Side-chain substitutions in a minibinder against NrdI

We start with a 90-residue minibinder that rests against its target through its first and fourth helices and the loops leading into them. The target is the protein NrdI, from the Terrabacteria group.

Here is the target: MHDDIKLVSGEEIVKPTGEVHVVYFSSISNNTHRFIQKLSVKNSRIPYELEEEINVDSDYVLITPTYSGGGEFTSGAVPKQVIKFLNKENNRNYCRGVIASGNTNFGNTFAMAGPILSKKLNVPLLYQFELLGTQNDVEKINEILKEFWGK

And here is the starting binder: QNENEFINERDVQEVFVDFIKKNKELLEKLKEALEKIKKADEKEKEKIAKRFLKEANKRVKSPSFKGVQELLIKLMVFTADSLLEIIANQ

Modelled complex:
């Protein structure tokens, strides 16, 4: 169990209701998008273009890639599209958990997006997986979501 | 300057301190490194940050922490004052 994975407890965790729902961001590479399609769950994609936006109206788990930051100064380690989505209070109020994808093939290396989002939203970080994700990751995430929704 | 956004630079700084503060000795070493960075010339700042993070990487049990070493170097070098403020408020 990794230190940055928040274990689910009944006292602190607001469980989702309704249909299993994933909100996700995926870059132009579409690696995360292709992974999400394997889950066969209701999903909503956060637009890559900052001029576009979406609104959600049901409980969801946020799935986002992580990154190491950029530019000359430290900026958020969370994709700016995800930040814009969460700036809308209505959108963030439906978030019940976070899953993060990394960009490492070895060394258990991930960026900080998962821990940052988990802390700020006060929701569990449910799972982390490598950038491409495996069939085992698909199976584990499906199990986690089913259990999280109580199904 | 990103205070109006839900997720901002402060959140990154706080999570960094959260990873370190689980080890009190390591937190004191972070504080010492940041104080040195404030007084160091440009060439020494990055060296000090890298030395601290090499030691921290041995003790922090977080894949997220290990994966963001370049970000953490920049954070220590460019926001040392903010990090020290966060540590002081712990």
């Amino acid at each position: 169990m990794h230190d940055d994975i928040k274990l689910v407890s009944g006292e602190e965790i607001v469980k989702p209701t309704g249909e299993v729902h994933v909100v996700y961001f995926s870059s132009i590479s579409n690696n995360t998008h292709r992974f999400i399609q394997k889950l066969s769950v209701k999903n909503s994609r956060i637009p890559y273009e900052l001029e576009e936006e979406i609104n959600v109206d049901s409980d969801y788990v946020l799935i986002t890639p992580t990154y190491s930051g950029g530019g000359e100064f430290t900026s958020g380690a969370v994709p700016k599209q995800v930040i814009k989505f969460l700036n809308k209070e209505n959108n963030r109020n439906y978030c019940r958990g976070v899953i993060a994808s990394g960009n490492t093939n070895f060394g258990n290396t991930f960026a900080m997006a998962g821990p940052i989002l988990s802390k700020k939203l006060n929701v569990p970080l449910l799972y982390q997986f490598e950038l491409l994700g495996t069939q085992n990751d698909v199976e584990k995430i499906n199990e986690i979501l089913k259990e999280f929704w109580g199904k | 300057q990103n205070e109006n956004e839900f997720i901002n630079e402060r959140d990154v700084q706080e999570v960094f301190v959260d990873f370190i503060k689980k080890n009190k000795e390591l937190l004191e070493k972070l504080k010492e490194a940041l104080e040195k960075i404030k007084k160091a010339d440009e060439k020494e700042k990055e060296k000090i940050a890298k030395r601290f993070l090499k030691e921290a990487n041995k003790r922090v049990k977080s894949p997220s922490f290990k994966g963001v070493q370049e970000l953490l170097i920049k954070l220590m070098v460019f926001t040392a004052d903010s990090l020290l403020e966060i540590i002081a408020n712990q």

All the structures and binding outcomes we will discuss are computed, and none is measured.

The binder's opening loop lies along the target helices bearing Ile83 and Lys120. Its first helix crosses target Met112 and Ile116, and its fourth runs from target Asp4 to Phe73. Each candidate is made from the best design so far, the reference, and compared with it.

We begin with V68S in the fourth helix, where valine contacts target Ala111 and Met112. The candidate is far inferior by the score. It has no reliable placement, which suggests that this version of the binder depends on the valine's nonpolar packing.

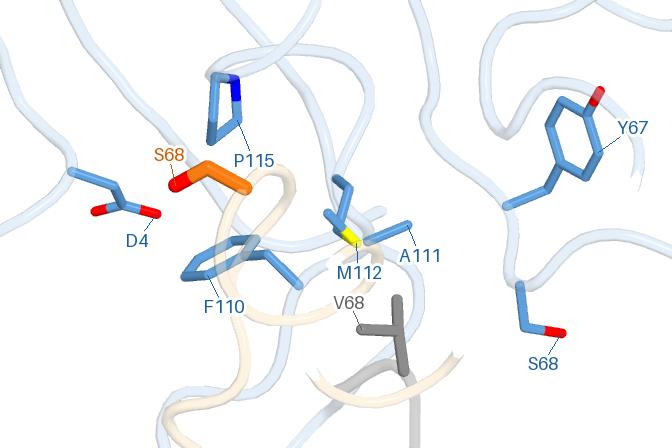
V68S is overlaid on the earlier pose, with the old side chain gray, the new one orange, and target residues, including Ala111 and Met112, blue. Dashes in these pictures mark polar contacts in a single prediction; some don't hold up in repeat predictions, and the text doesn't count them.

Next is E5D, in the opening loop, where glutamate lies against target Ile83. This is predicted to boost binding, and it becomes the reference. Aspartate keeps that contact and adds a hydrogen bond to target Asn87, although binder Val12 loses touch with target Met112. The shorter side chain probably places its carboxylate better for the asparagine's amide.

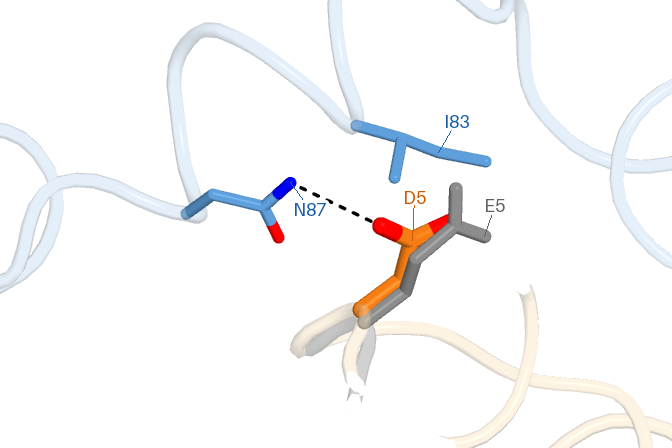
E5D is shown with target Ile83 and Asn87.

With Asp5 in place, we return to V68S. The valine here touches target Ala111, Met112 and the target's own Ser68. Predicted binding diminishes sharply. Again no dependable pose emerges, so the new bond in the loop apparently cannot compensate.

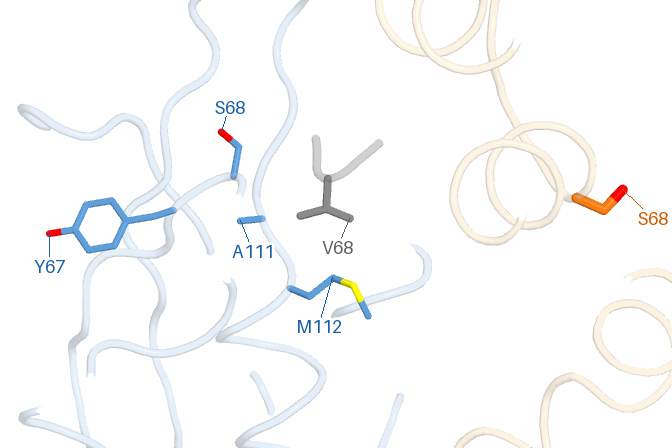
V68S is overlaid on the earlier pose beside target Tyr67, Ser68, Ala111 and Met112.

Now take K61R with K66L. Lys61, in the loop before the fourth helix, grazes target Asp3, and Lys66, in that helix, grazes target Thr109. The candidate is about level by the score, and the reference stays. Neither new residue holds a steady contact, suggesting that these side chains matter little. Binder Leu71, Lys74 and Leu75 also come away from target Phe73 at no evident net cost.

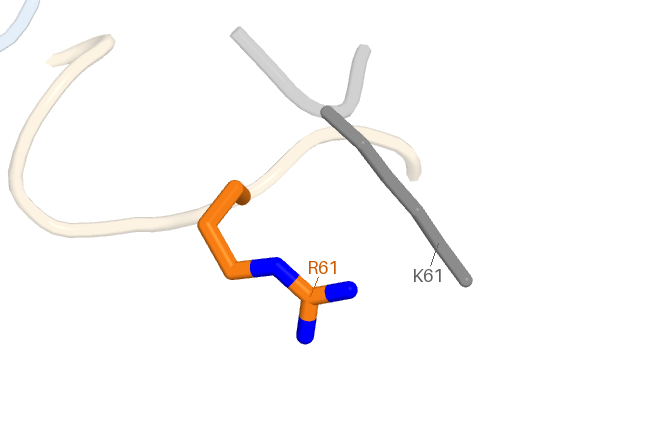
K61R is shown with the old binder laid onto the new pose and no target residue close enough to draw.

The next candidate combines I7R and K74G. Ile7, in the opening loop, nestles among target Ile83, Ile116, Leu117 and Lys120, while Lys74, in the fourth helix, leans on target Phe73. The pair is far inferior by the score, and the binder cannot be placed with confidence. A positive charge in a greasy patch beside a lysine is a plausible cause, but glycine may also loosen the helix.

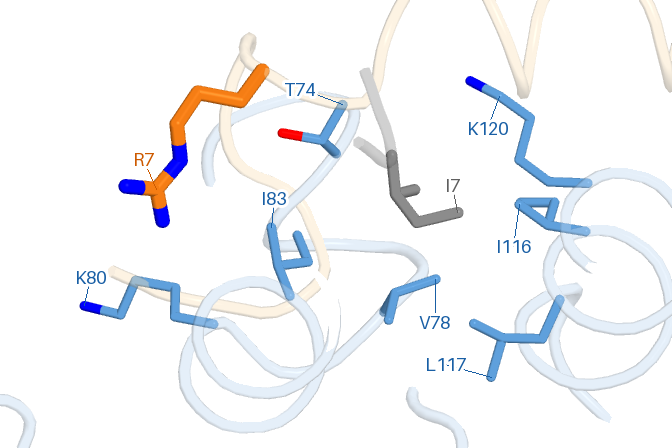
I7R is overlaid on the earlier pose among target residues including Ile83, Ile116, Leu117 and Lys120.

Consider F6I with D18V. The loop's Phe6 fits against target Leu86, Arg92, Lys120 and Leu121, and Asp18, in the first helix, forms a salt bridge with target Lys119. These substitutions are predicted to diminish binding. Ile6 keeps the backbone hydrogen bonds to target Asn87 and Lys120 but misses Leu121, and Val18 only brushes target Leu7 and Lys119. Either the shorter reach or the lost charge pair could be responsible.

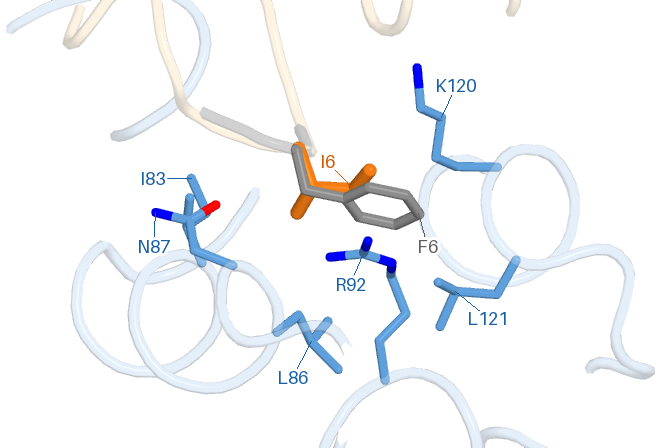
F6I is shown with target residues including Leu86, Asn87, Arg92, Lys120 and Leu121.

Now we pair E9L with V68S. Glu9, in the first helix, rests on target Phe73, and Val68 still meets target Ser68, Ala111 and Met112. This candidate is superior by the score, and both substitutions join Asp5 in the reference. Leu9 lies on Phe73, while the binder's Ser68 touches Met112 and hydrogen-bonds to its backbone. Since V68S alone fares badly on the same background, leucine appears to make the difference, perhaps by suiting the aromatic ring and steadying a pose in which serine can bond. We never see Leu9 alone, so whether serine adds anything is unknown.

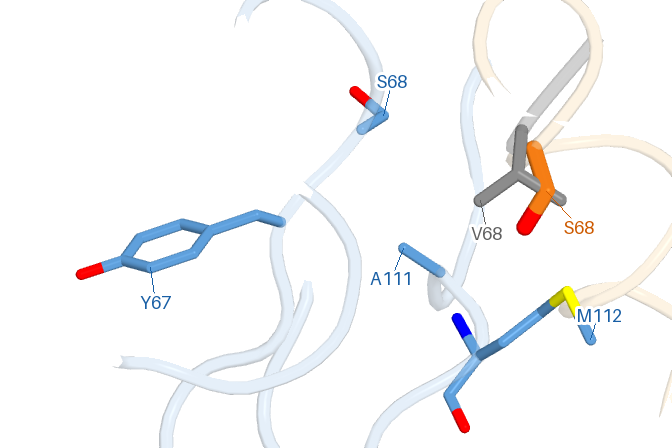
V68S is shown with target Tyr67, Ser68, Ala111 and Met112.

Next door comes G67E, at a glycine that lightly touches target Asn108 and Ala111. The result is inferior by the score. Glutamate gains contact with target Phe110, but binder Ser68 loses its hydrogen bond. The added bulk may nudge this part of the helix out of position.

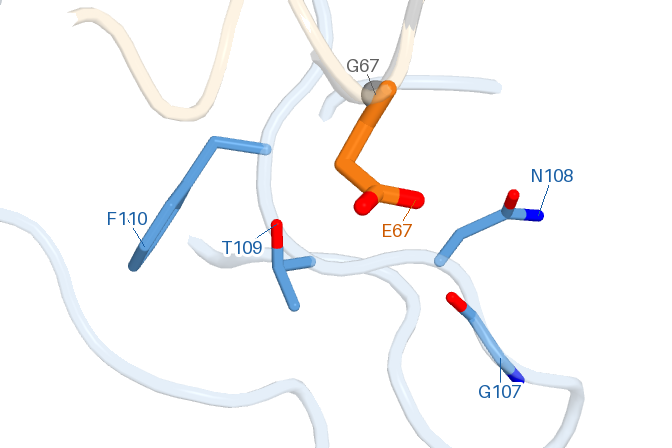
G67E is shown with target Gly107, Asn108, Thr109 and Phe110.

Back in the opening loop, F6M replaces the ring lying against target Leu86, Arg92, Lys120 and Leu121. This is predicted to diminish binding greatly. Methionine retains the backbone bonds and most of the packing but, like isoleucine, misses Leu121. A broad, rigid ring probably fills this site best, though the contacts do not fully explain so large a drop.

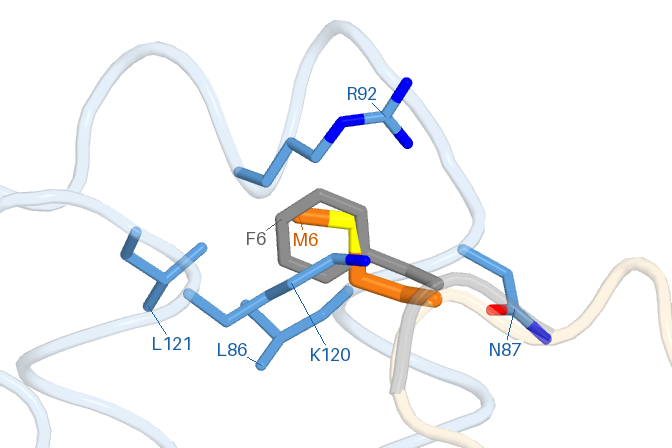
F6M is shown with target Leu86, Asn87, Arg92, Lys120 and Leu121.

In the first helix, D11W and D18Q replace the aspartates that form salt bridges with target Lys120 and Lys119, respectively. By the score, the candidate is far inferior. The binder adopts a different pose, with Trp11 on target Pro124 and Gln18 lacking a lasting partner. The charge pairs may help position the helix, although tryptophan's bulk could also displace it.

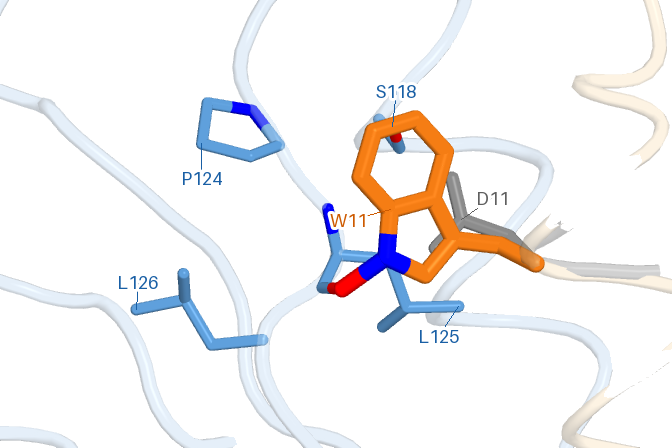
D11W is shown near target Ser118, Pro124, Leu125 and Leu126, with the old binder laid onto the new pose.

Then we have N8T with S64A. The loop's Asn8 skims target Thr74. Ser64, early in the fourth helix, hydrogen-bonds to target Asp4 and the backbone of Ala111, and touches Met112 and Pro115. Predicted binding is essentially unchanged, so the reference stands. Thr8 still skims Thr74, and Ala64 keeps just its backbone bond to Asp4 and its contact with Pro115. The hydroxyl may be dispensable, or a new salt bridge from binder Glu14 to target Lys119 may offset its loss.

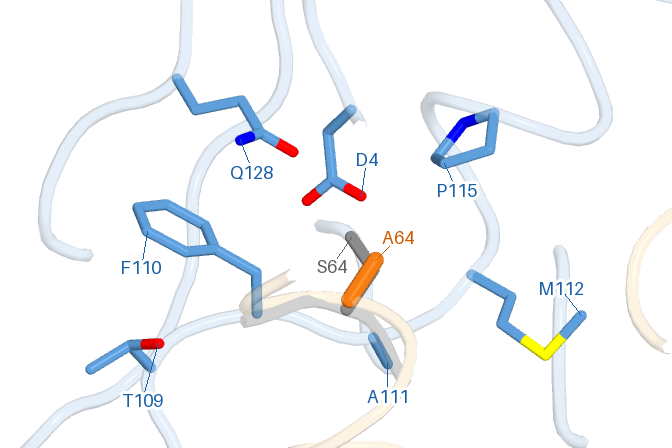
S64A is shown with target residues including Asp4, Ala111, Met112 and Pro115.

Farther along that helix, F78K replaces a ring resting on target Phe73. The score is about the same, and the substitution is not carried forward. Lysine still contacts Phe73 and adds a salt bridge to target Glu72, while binder Gly67 gains a backbone hydrogen bond with target Phe110. This looks like an even trade of aromatic packing for polar contacts.

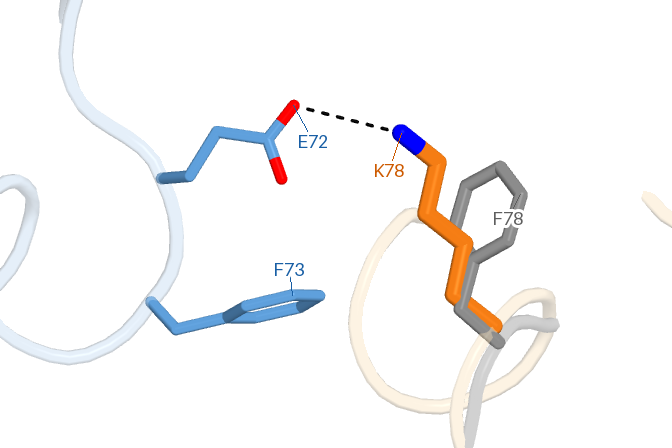
F78K is shown with target Glu72 and Phe73.

Another candidate joins V15E and S64W. Val15, in the first helix, sits against target Met112, Ile116 and Lys119, and Ser64 bonds to target Asp4 and Ala111. Together they are predicted to diminish binding severely. No trustworthy pose results. Burying a charge at position 15 or crowding position 64 could each account for that.

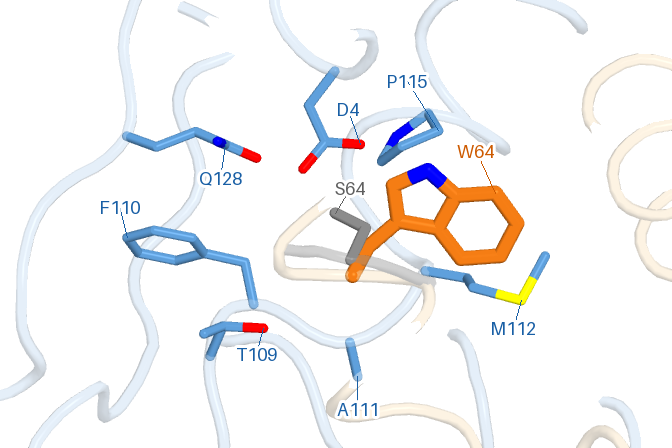
S64W is overlaid on the earlier pose near target residues including Asp4, Ala111, Met112 and Pro115.

Now consider D11Q with S68I. Asp11 pairs with target Lys120, and binder Ser68 bonds to the backbone of target Met112. This candidate proves far inferior by the score, and its placement is uncertain. The lost charge may be to blame, or isoleucine may be too large where valine and serine can fit.

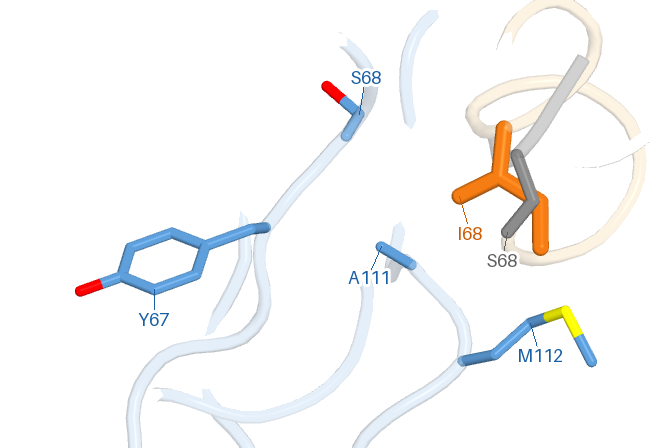
S68I is overlaid on the earlier pose beside target Tyr67, Ser68, Ala111 and Met112.

In the opening loop, D5S replaces the aspartate that touches target Ile83 and bonds to Asn87. It is predicted to diminish binding. Serine keeps the hydrogen bond but loses Ile83. Aspartate may be preferred because it makes both contacts, whereas glutamate only packs and serine only bonds.

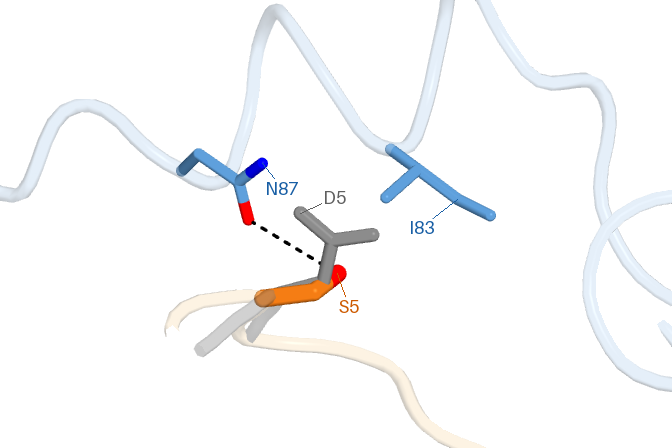
D5S is shown with target Ile83 and Asn87.

The best design of the series therefore carries E5D, E9L and V68S. It is far superior to the start by the score, and its interface is predicted with confidence.

Here is its sequence: QNENDFINLRDVQEVFVDFIKKNKELLEKLKEALEKIKKADEKEKEKIAKRFLKEANKRVKSPSFKGSQELLIKLMVFTADSLLEIIANQ

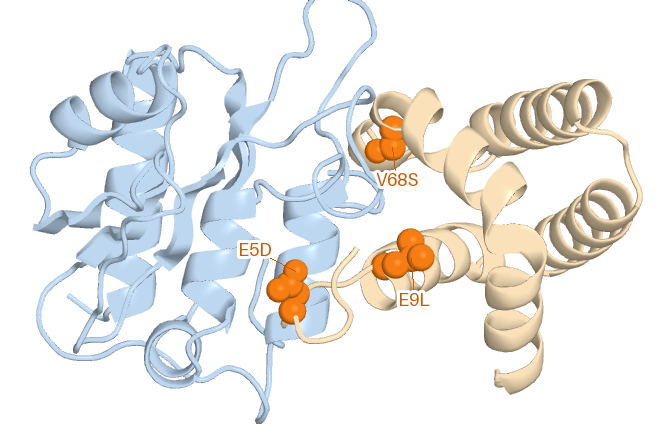
The whole final complex is shown with the target pale blue, the binder pale orange, and the side chains that differ from the start as orange spheres.

So what does this target want? In the binder's opening loop, the predictions favor Asp5 beside target Ile83 and Asn87, and an aromatic Phe6 reaching target Leu121. On the less direct evidence of paired substitutions, they favor nonpolar Ile7 and Val15 around target Ile116, Leu9 on target Phe73, and acidic Asp11 and Asp18 facing target Lys120 and Lys119.

Where the fourth helix meets target Ala111 and Met112, they favor small binder residues: serine or alanine at 64, glycine at 67, and valine or serine at 68, with serine faring well only alongside Leu9. Binder positions 8, 61, 66 and 78 tolerate the changes tried. The predictions argue against giving up the Phe6 ring, putting charges into the nonpolar patch, stripping the acids from the first helix, or adding bulk near the start of the fourth.